Q: What surface does this nanobody cover on its target, an HMA domain-containing protein from Mycoplasmatota?

Target sequence: MPIVYMKLAGINCAGCLTTIESAVYRVGVTHFEYDVAEEKVKIVFEPENVSLDEIIETIHIAGFDTYVTEIIEYKQESDL

Starting nanobody: EVQLVESGGGLVQAGGSLRLSCVASGIIIHYHRMAWYRQPPGNERDWVATILLKRIEYADSVKGRFTVSRDNAKNTLYLQMNSLEPEDTATYYCWDAGIRIWGQGTLVTVSS

Predicted complex (target, then binder):
Amino acid sequence: MPIVYMKLAGINCAGCLTTIESAVYRVGVTHFEYDVAEEKVKIVFEPENVSLDEIIETIHIAGFDTYVTEIIEYKQESDL
Amino acid sequence: EVQLVESGGGLVQAGGSLRLSCVASGIIIHYHRMAWYRQPPGNERDWVATILLKRIEYADSVKGRFTVSRDNAKNTLYLQMNSLEPEDTATYYCWDAGIRIWGQGTLVTVSS
């Protein structure tokens, strides 16, 4: 299963990670965790259930900007 | 090291066109909210356009004249500026919301 690591801009509250977690699970993400030591979010997903674009979009709708630091086992080339 | 480098600015007559480029390194711009801003001489930076994934938004003052596009293979953001007016004279900046950095800017001068 693909894995994306990202840092999130605008996280300054205790409930921010809970909000982001709820948003990504709502769109069908398999696993979410926060690495306190690296200050990174880890998201595991199945491409058949949800695309990386959808994950990024739901985080932005929740009010946070993303900095994708690493993508593992996922190749998505945009048409744009 | 993450960098944004704008280019393509210059002098153009009113009614003319220019295409600006913003080449990014150290990030994959497709997954970041990117924006164009401009700073007219002696004024504040003004928002021009934002792109996130396939969604693009424009300031009313440029809608229909400016077009944002992205080439993910070249990791480059473009601003196509048509029907330029003297009021479009400004330094144009590329901005990445995810890492909150600016490029150095590229000057566009529109003469009447």

A: It covers one face of a helix and the strand beside it. The helix presents the target's Leu52, Asp53, Ile56, Glu57 and His60, and the strand runs from Asp65 through Val68 toward Ile71. Numbering is sequential along each chain, with no antibody scheme. All structures and binding effects here come from computation, not measurement.

Q: What do Tyr31Lys and Arg33His do in the binder's CDR1? Tyr31 rests on the target's Leu52, Ile56, Val68 and Ile71, with a backbone hydrogen bond to Thr66, while Arg33 forms a salt bridge with the target's Asp65.

A: The calculation strongly disfavors this variant, and no reliable pose emerges. Lysine probably suits the hydrophobic patch poorly, and histidine is shorter than arginine and mostly uncharged. The starting design remains the running best.

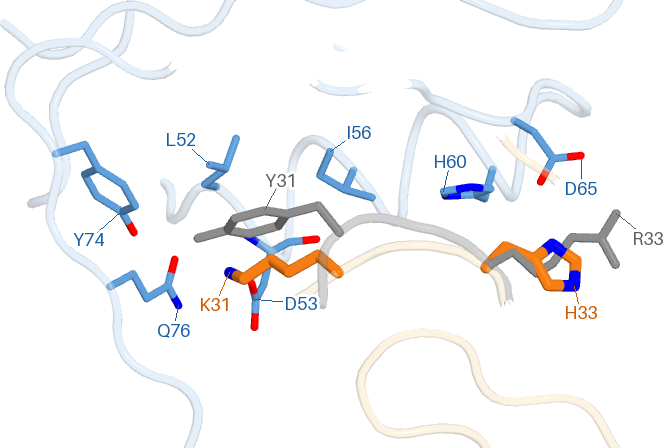
Tyr31Lys and Arg33His are overlaid on the earlier pose near the target's Ile56 and Asp65, with old side chains gray, new ones orange and target residues blue. Each close-up shows one of several predicted models, with close polar atoms joined by dashes; the text follows the consensus of the predictions, so the two can differ.

Q: How about His30Lys with Gly98Glu? His30 hydrogen-bonds to the target's Asp53, and Gly98, in CDR3, grazes the target's Ala9, Asp65, Thr66 and Tyr67.

A: They are expected to hurt badly, and the binder's placement becomes uncertain. Glutamate may crowd the strand and repel the target's Asp65, though the lysine could also contribute.

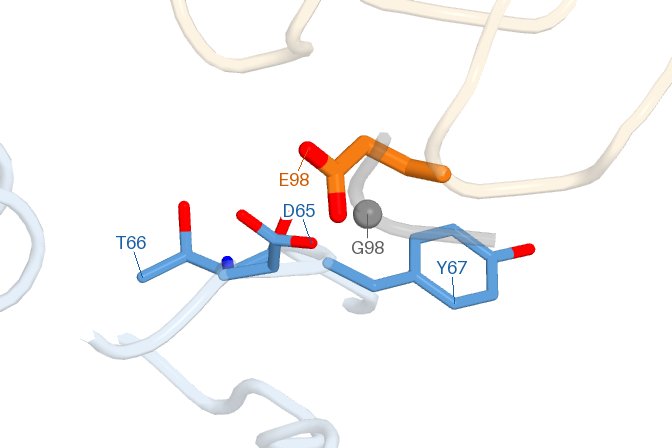
Gly98Glu appears beside the target's Asp65, Thr66 and Tyr67.

Q: His32 lies against the target's Tyr67 and hydrogen-bonds to the backbone of Val68. Arg55, in CDR2, pairs with the target's Glu57. What follows from His32Tyr and Arg55Asn?

A: Affinity is expected to be sharply reduced, with no dependable model of the complex. Tyrosine may be too long to reproduce histidine's hydrogen bond, and neutral asparagine cannot form a salt bridge.

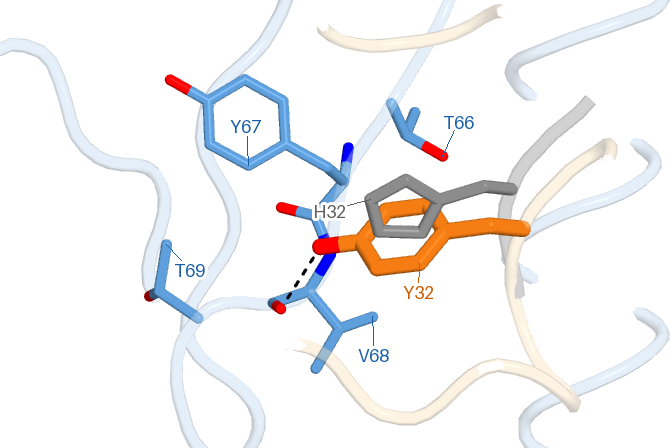
His32Tyr is drawn with the target's Tyr67 and Val68.

Q: And His30Arg with Tyr31Thr, changing the binder's contacts with the target's Asp53 and hydrophobic patch?

A: This variant is far inferior by the score and has no convincing pose. Arginine could in principle pair with aspartate, but threonine is probably too small to cover the patch.

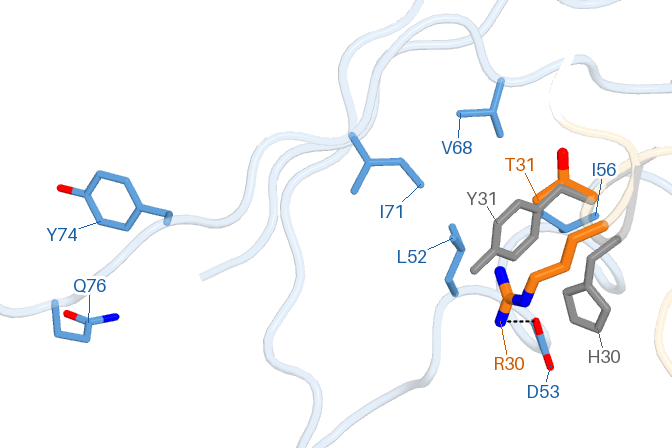
Tyr31Thr and His30Arg are shown near the target's Leu52, Asp53 and Ile56.

Q: What about His30Tyr and Tyr31Trp, at those same contacts?

A: They are predicted to be advantageous, and this variant becomes the running best. Tyr30 keeps the hydrogen bond to the target's Asp53 and also leans against that residue. Trp31 retains the old contacts and extends to the target's Asp53, Tyr74 and Gln76. The larger rings plausibly bury more surface, though their separate contributions are unknown.

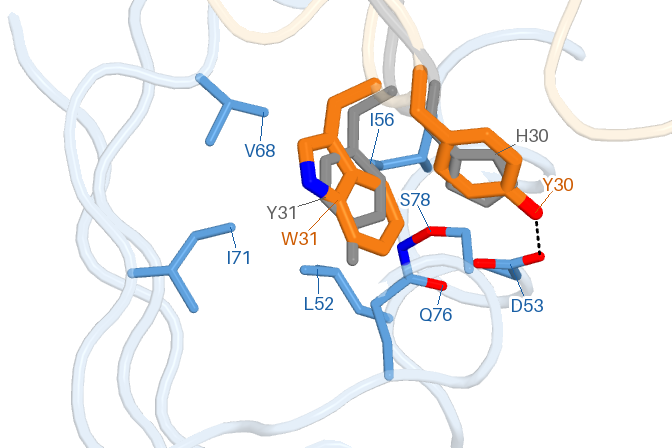
Tyr31Trp and His30Tyr appear with the target's Leu52, Asp53, Ile56 and Gln76.

Q: Trp31 now spans that patch, while Lys54 in CDR2 only brushes the target's Asp53. How do Trp31Gln and Lys54Asn fare?

A: The calculation disfavors them heavily and cannot place the binder with confidence. Polar glutamine likely replaces little of the ring's hydrophobic packing, and asparagine removes a positive charge near an acidic residue.

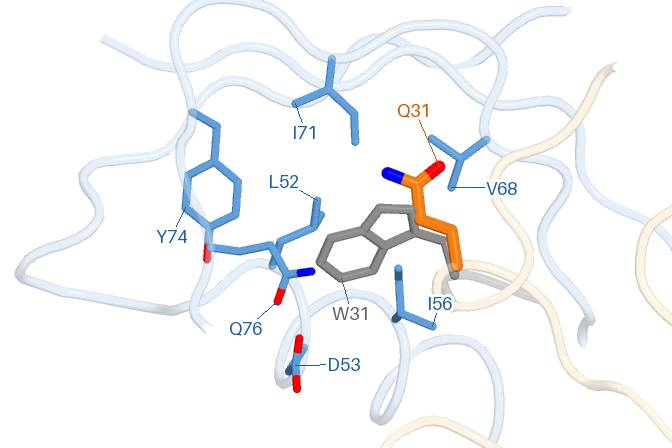
Trp31Gln is overlaid on the earlier pose by the target's Leu52, Ile56 and Val68.

Q: What of Ile29Leu and Arg100Glu? Ile29 has no consistent target contact, and Arg100, in CDR3, touches the target's Ala9.

A: The pair is predicted to be tolerated, with little change, and is not carried forward. Neither new residue makes a lasting contact, which suggests that touching the target's Ala9 matters little in this design.

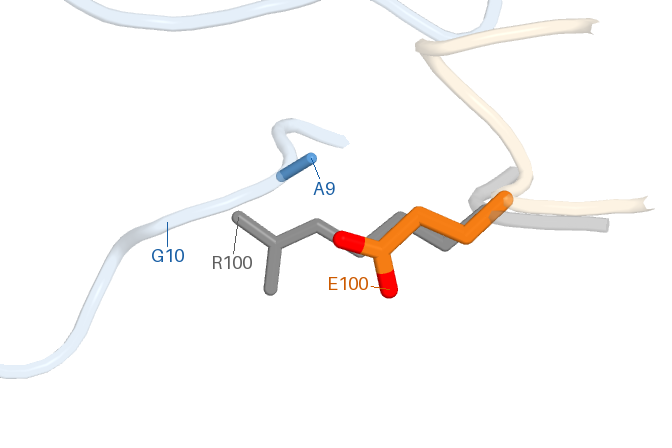
Arg100Glu is shown near the target's Ala9 and Gly10.

Q: The binder's Leu52 sits against the target's His60, and Gly98 skims the target's strand. What happens with Leu52Lys and Gly98Asp?

A: They are predicted to be very damaging, leaving no trustworthy pose. Lysine puts a charge at a nonpolar contact, while aspartate adds bulk and negative charge near the target's Asp65. Either could be responsible.

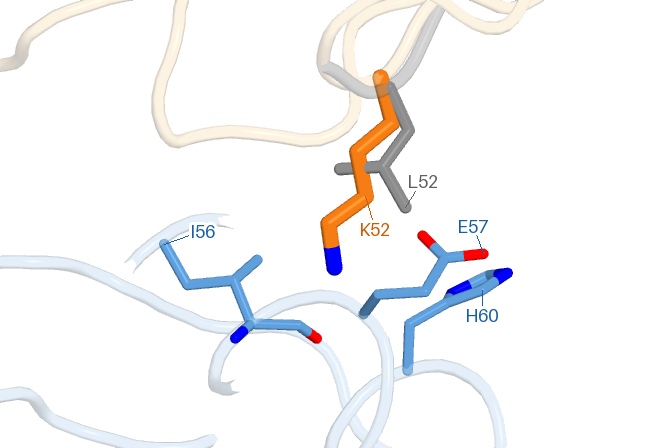
Leu52Lys is overlaid on the earlier pose beside the target's Ile56, Glu57 and His60.

Q: How do His32Ile and Ile99Phe compare? Both original residues touch the target's Tyr67, and His32 also bonds to the target's Val68 backbone.

A: This variant is inferior by the score. Both new side chains still meet the target's Tyr67, but the hydrogen bond to Val68 disappears, as does the one from the binder's Trp31 backbone to the target's Thr66. Isoleucine has no polar group to replace histidine's, and phenylalanine may be too bulky.

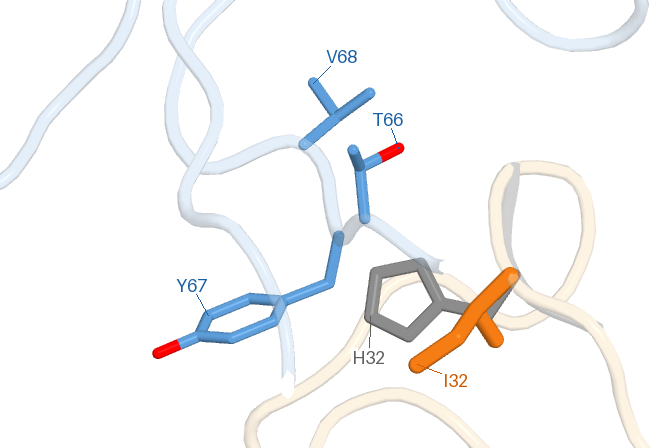
His32Ile is drawn with the target's Thr66, Tyr67 and Val68.

Q: What about Trp31Tyr on the hydrophobic patch, together with Leu52Gly, where the binder's leucine meets the target's His60?

A: These edits are expected to reduce affinity greatly, and the pose is unresolved. Tyrosine at 31 is compatible with the starting pose, so suspicion falls on losing the leucine side chain, although the smaller ring may add to the cost.

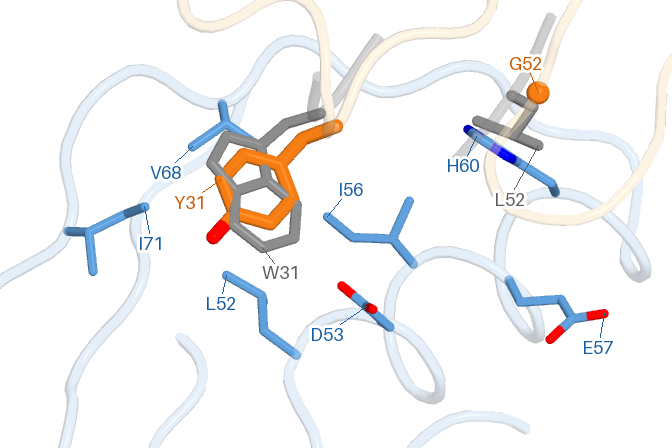
Trp31Tyr and Leu52Gly appear near the target's Ile56, His60 and Val68.

Q: Gly26, in CDR1, makes no regular target contact, and Ile99 touches the target's Tyr67. What do Gly26Ser and Ile99Ala do?

A: The calculation favors them, so both join Tyr30 and Trp31 in the running best. Ser26 makes no regular contact either, and Ala99 still reaches the target's Tyr67. The contacts leave the gain unexplained.

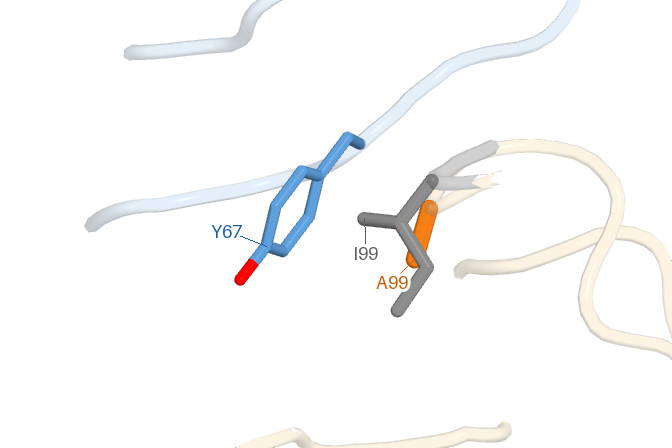
Ile99Ala is shown beside the target's Tyr67.

Q: And Lys54Asp with Gly98Asp, where the old residues lightly touch the target's Asp53 and strand, respectively?

A: A large reduction in affinity is expected, with no credible pose. Each edit brings an acid close to a target aspartate, Asp53 or Asp65, so repulsion is plausible, as is crowding at binder position 98.

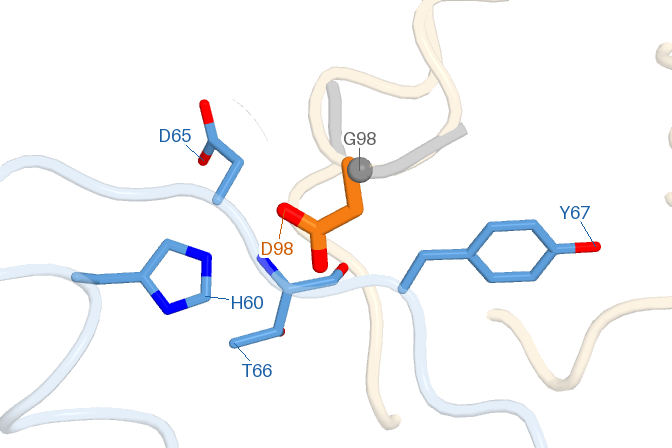
Gly98Asp is overlaid on the earlier pose near the target's Asp65, Thr66 and Tyr67.

Q: Tyr30 both bonds to and lies against the target's Asp53, and Arg100 touches the target's Ala9. How does Tyr30His with Arg100Glu turn out?

A: It is far inferior by the score. His30 keeps the hydrogen bond but loses the packing, and Glu100 has no stable contact. The binder's Trp31 gains a hydrogen bond to the target's Asp53. Since Arg100Glu is tolerated alongside Ile29Leu, losing the tyrosine is the likelier cause, although the backgrounds differ.

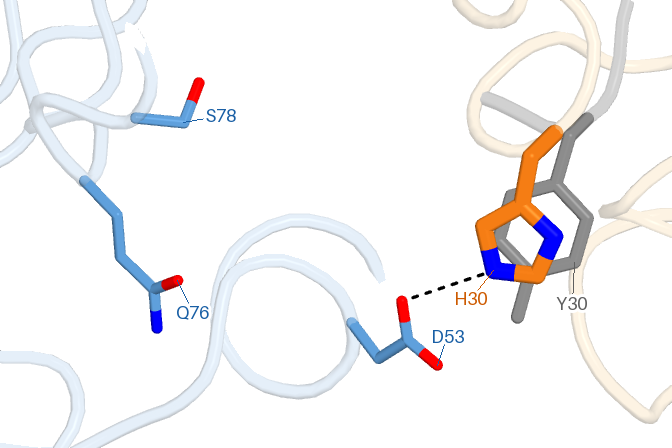
Tyr30His appears with the target's Asp53, Gln76 and Ser78.

Q: What about Ile27Glu and Gly98Leu? Ile27, in CDR1, rests on the target's Tyr67, which Gly98 also grazes.

A: They are expected to hurt severely, and no pose can be trusted. Glutamate replaces a hydrophobic partner of that ring with a charge. Leucine is neutral, so any harm at binder position 98 would come from size or backbone shape.

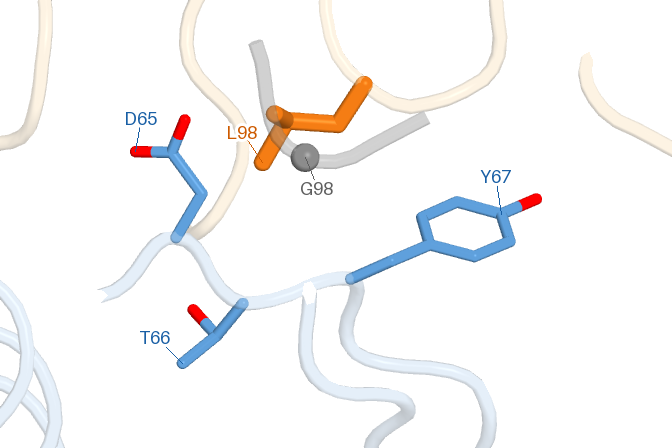
Gly98Leu is drawn beside the target's Asp65, Thr66 and Tyr67.

Q: In the running best, Arg33 pairs with the target's Asp65 and touches His60, while its neighbor Met34 has no persistent target contact. What comes of Arg33Lys and Met34Ile?

A: They are expected to enhance affinity, and both enter the running best. Lys33 preserves both contacts, and Ile34 makes none consistently. The binder's Trp31 loses its backbone hydrogen bond to the target's Thr66, so that bond appears dispensable. The contacts do not reveal why the variant improves.

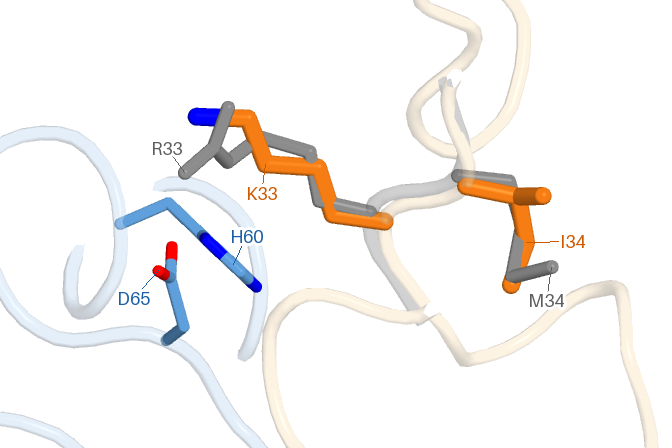
Arg33Lys and Met34Ile are shown with the target's His60 and Asp65.

Q: Ala97 sits against the target's Asp65, and Gly98 skims the same strand. How do Ala97Ser and Gly98Val fare?

A: The calculation strongly disfavors them and finds no secure pose. Serine adds a hydroxyl at a close contact, while branched valine may not fit where glycine does.

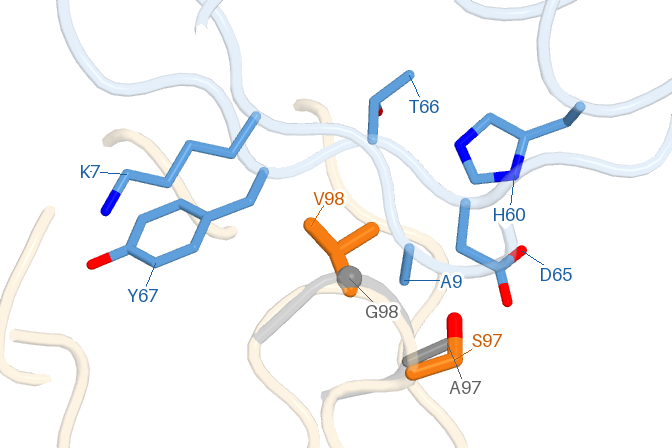
Gly98Val and Ala97Ser are overlaid on the earlier pose near the target's Ala9, Asp65 and Tyr67.

Q: Which design is best overall?

A: It carries Gly26Ser, His30Tyr, Tyr31Trp, Arg33Lys, Met34Ile and Ile99Ala. It is far superior to the start by the score, and its interface is predicted with confidence.

Its sequence is: EVQLVESGGGLVQAGGSLRLSCVASSIIIYWHKIAWYRQPPGNERDWVATILLKRIEYADSVKGRFTVSRDNAKNTLYLQMNSLEPEDTATYYCWDAGARIWGQGTLVTVSS

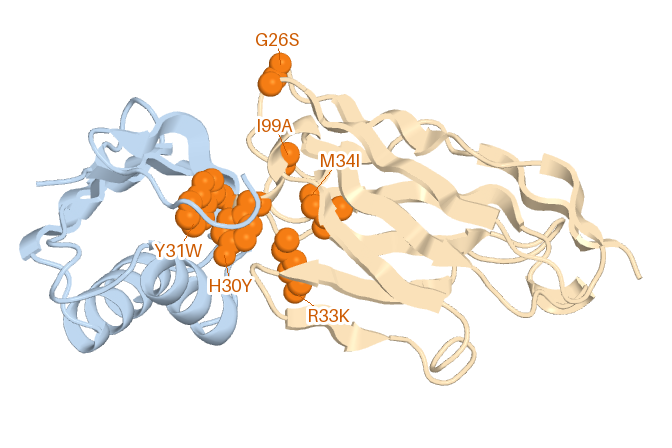
The whole final complex shows the target in pale blue, the binder in pale orange and the side chains that differ from the start as orange spheres.

Q: What does this target want from a binder?

A: The predictions favor aromatic rings in CDR1: tryptophan at 31 over the target's Leu52, Ile56, Val68 and Ile71, and tyrosine at 30 against the target's Asp53. The binder's His32 supplies a hydrogen bond to the target's Val68 backbone. Positive side chains at binder positions 33 and 55 complement the target's Asp65 and Glu57.

The favored design also keeps the binder's Leu52 and Leu53 against the helix and Ala97 against the target's Asp65. It surrounds the target's Tyr67 with the binder's Val2, Ile27, His32 and Ala99.

The predictions argue against small or polar replacements at binder position 31, giving up the leucine at 52, and adding acids near the target's aspartates. They also favor keeping the binder's Gly98, since every variant replacing it, whether with a charged or a nonpolar residue, fares far worse. All these edits come in pairs, so the preferences at individual positions remain inferences.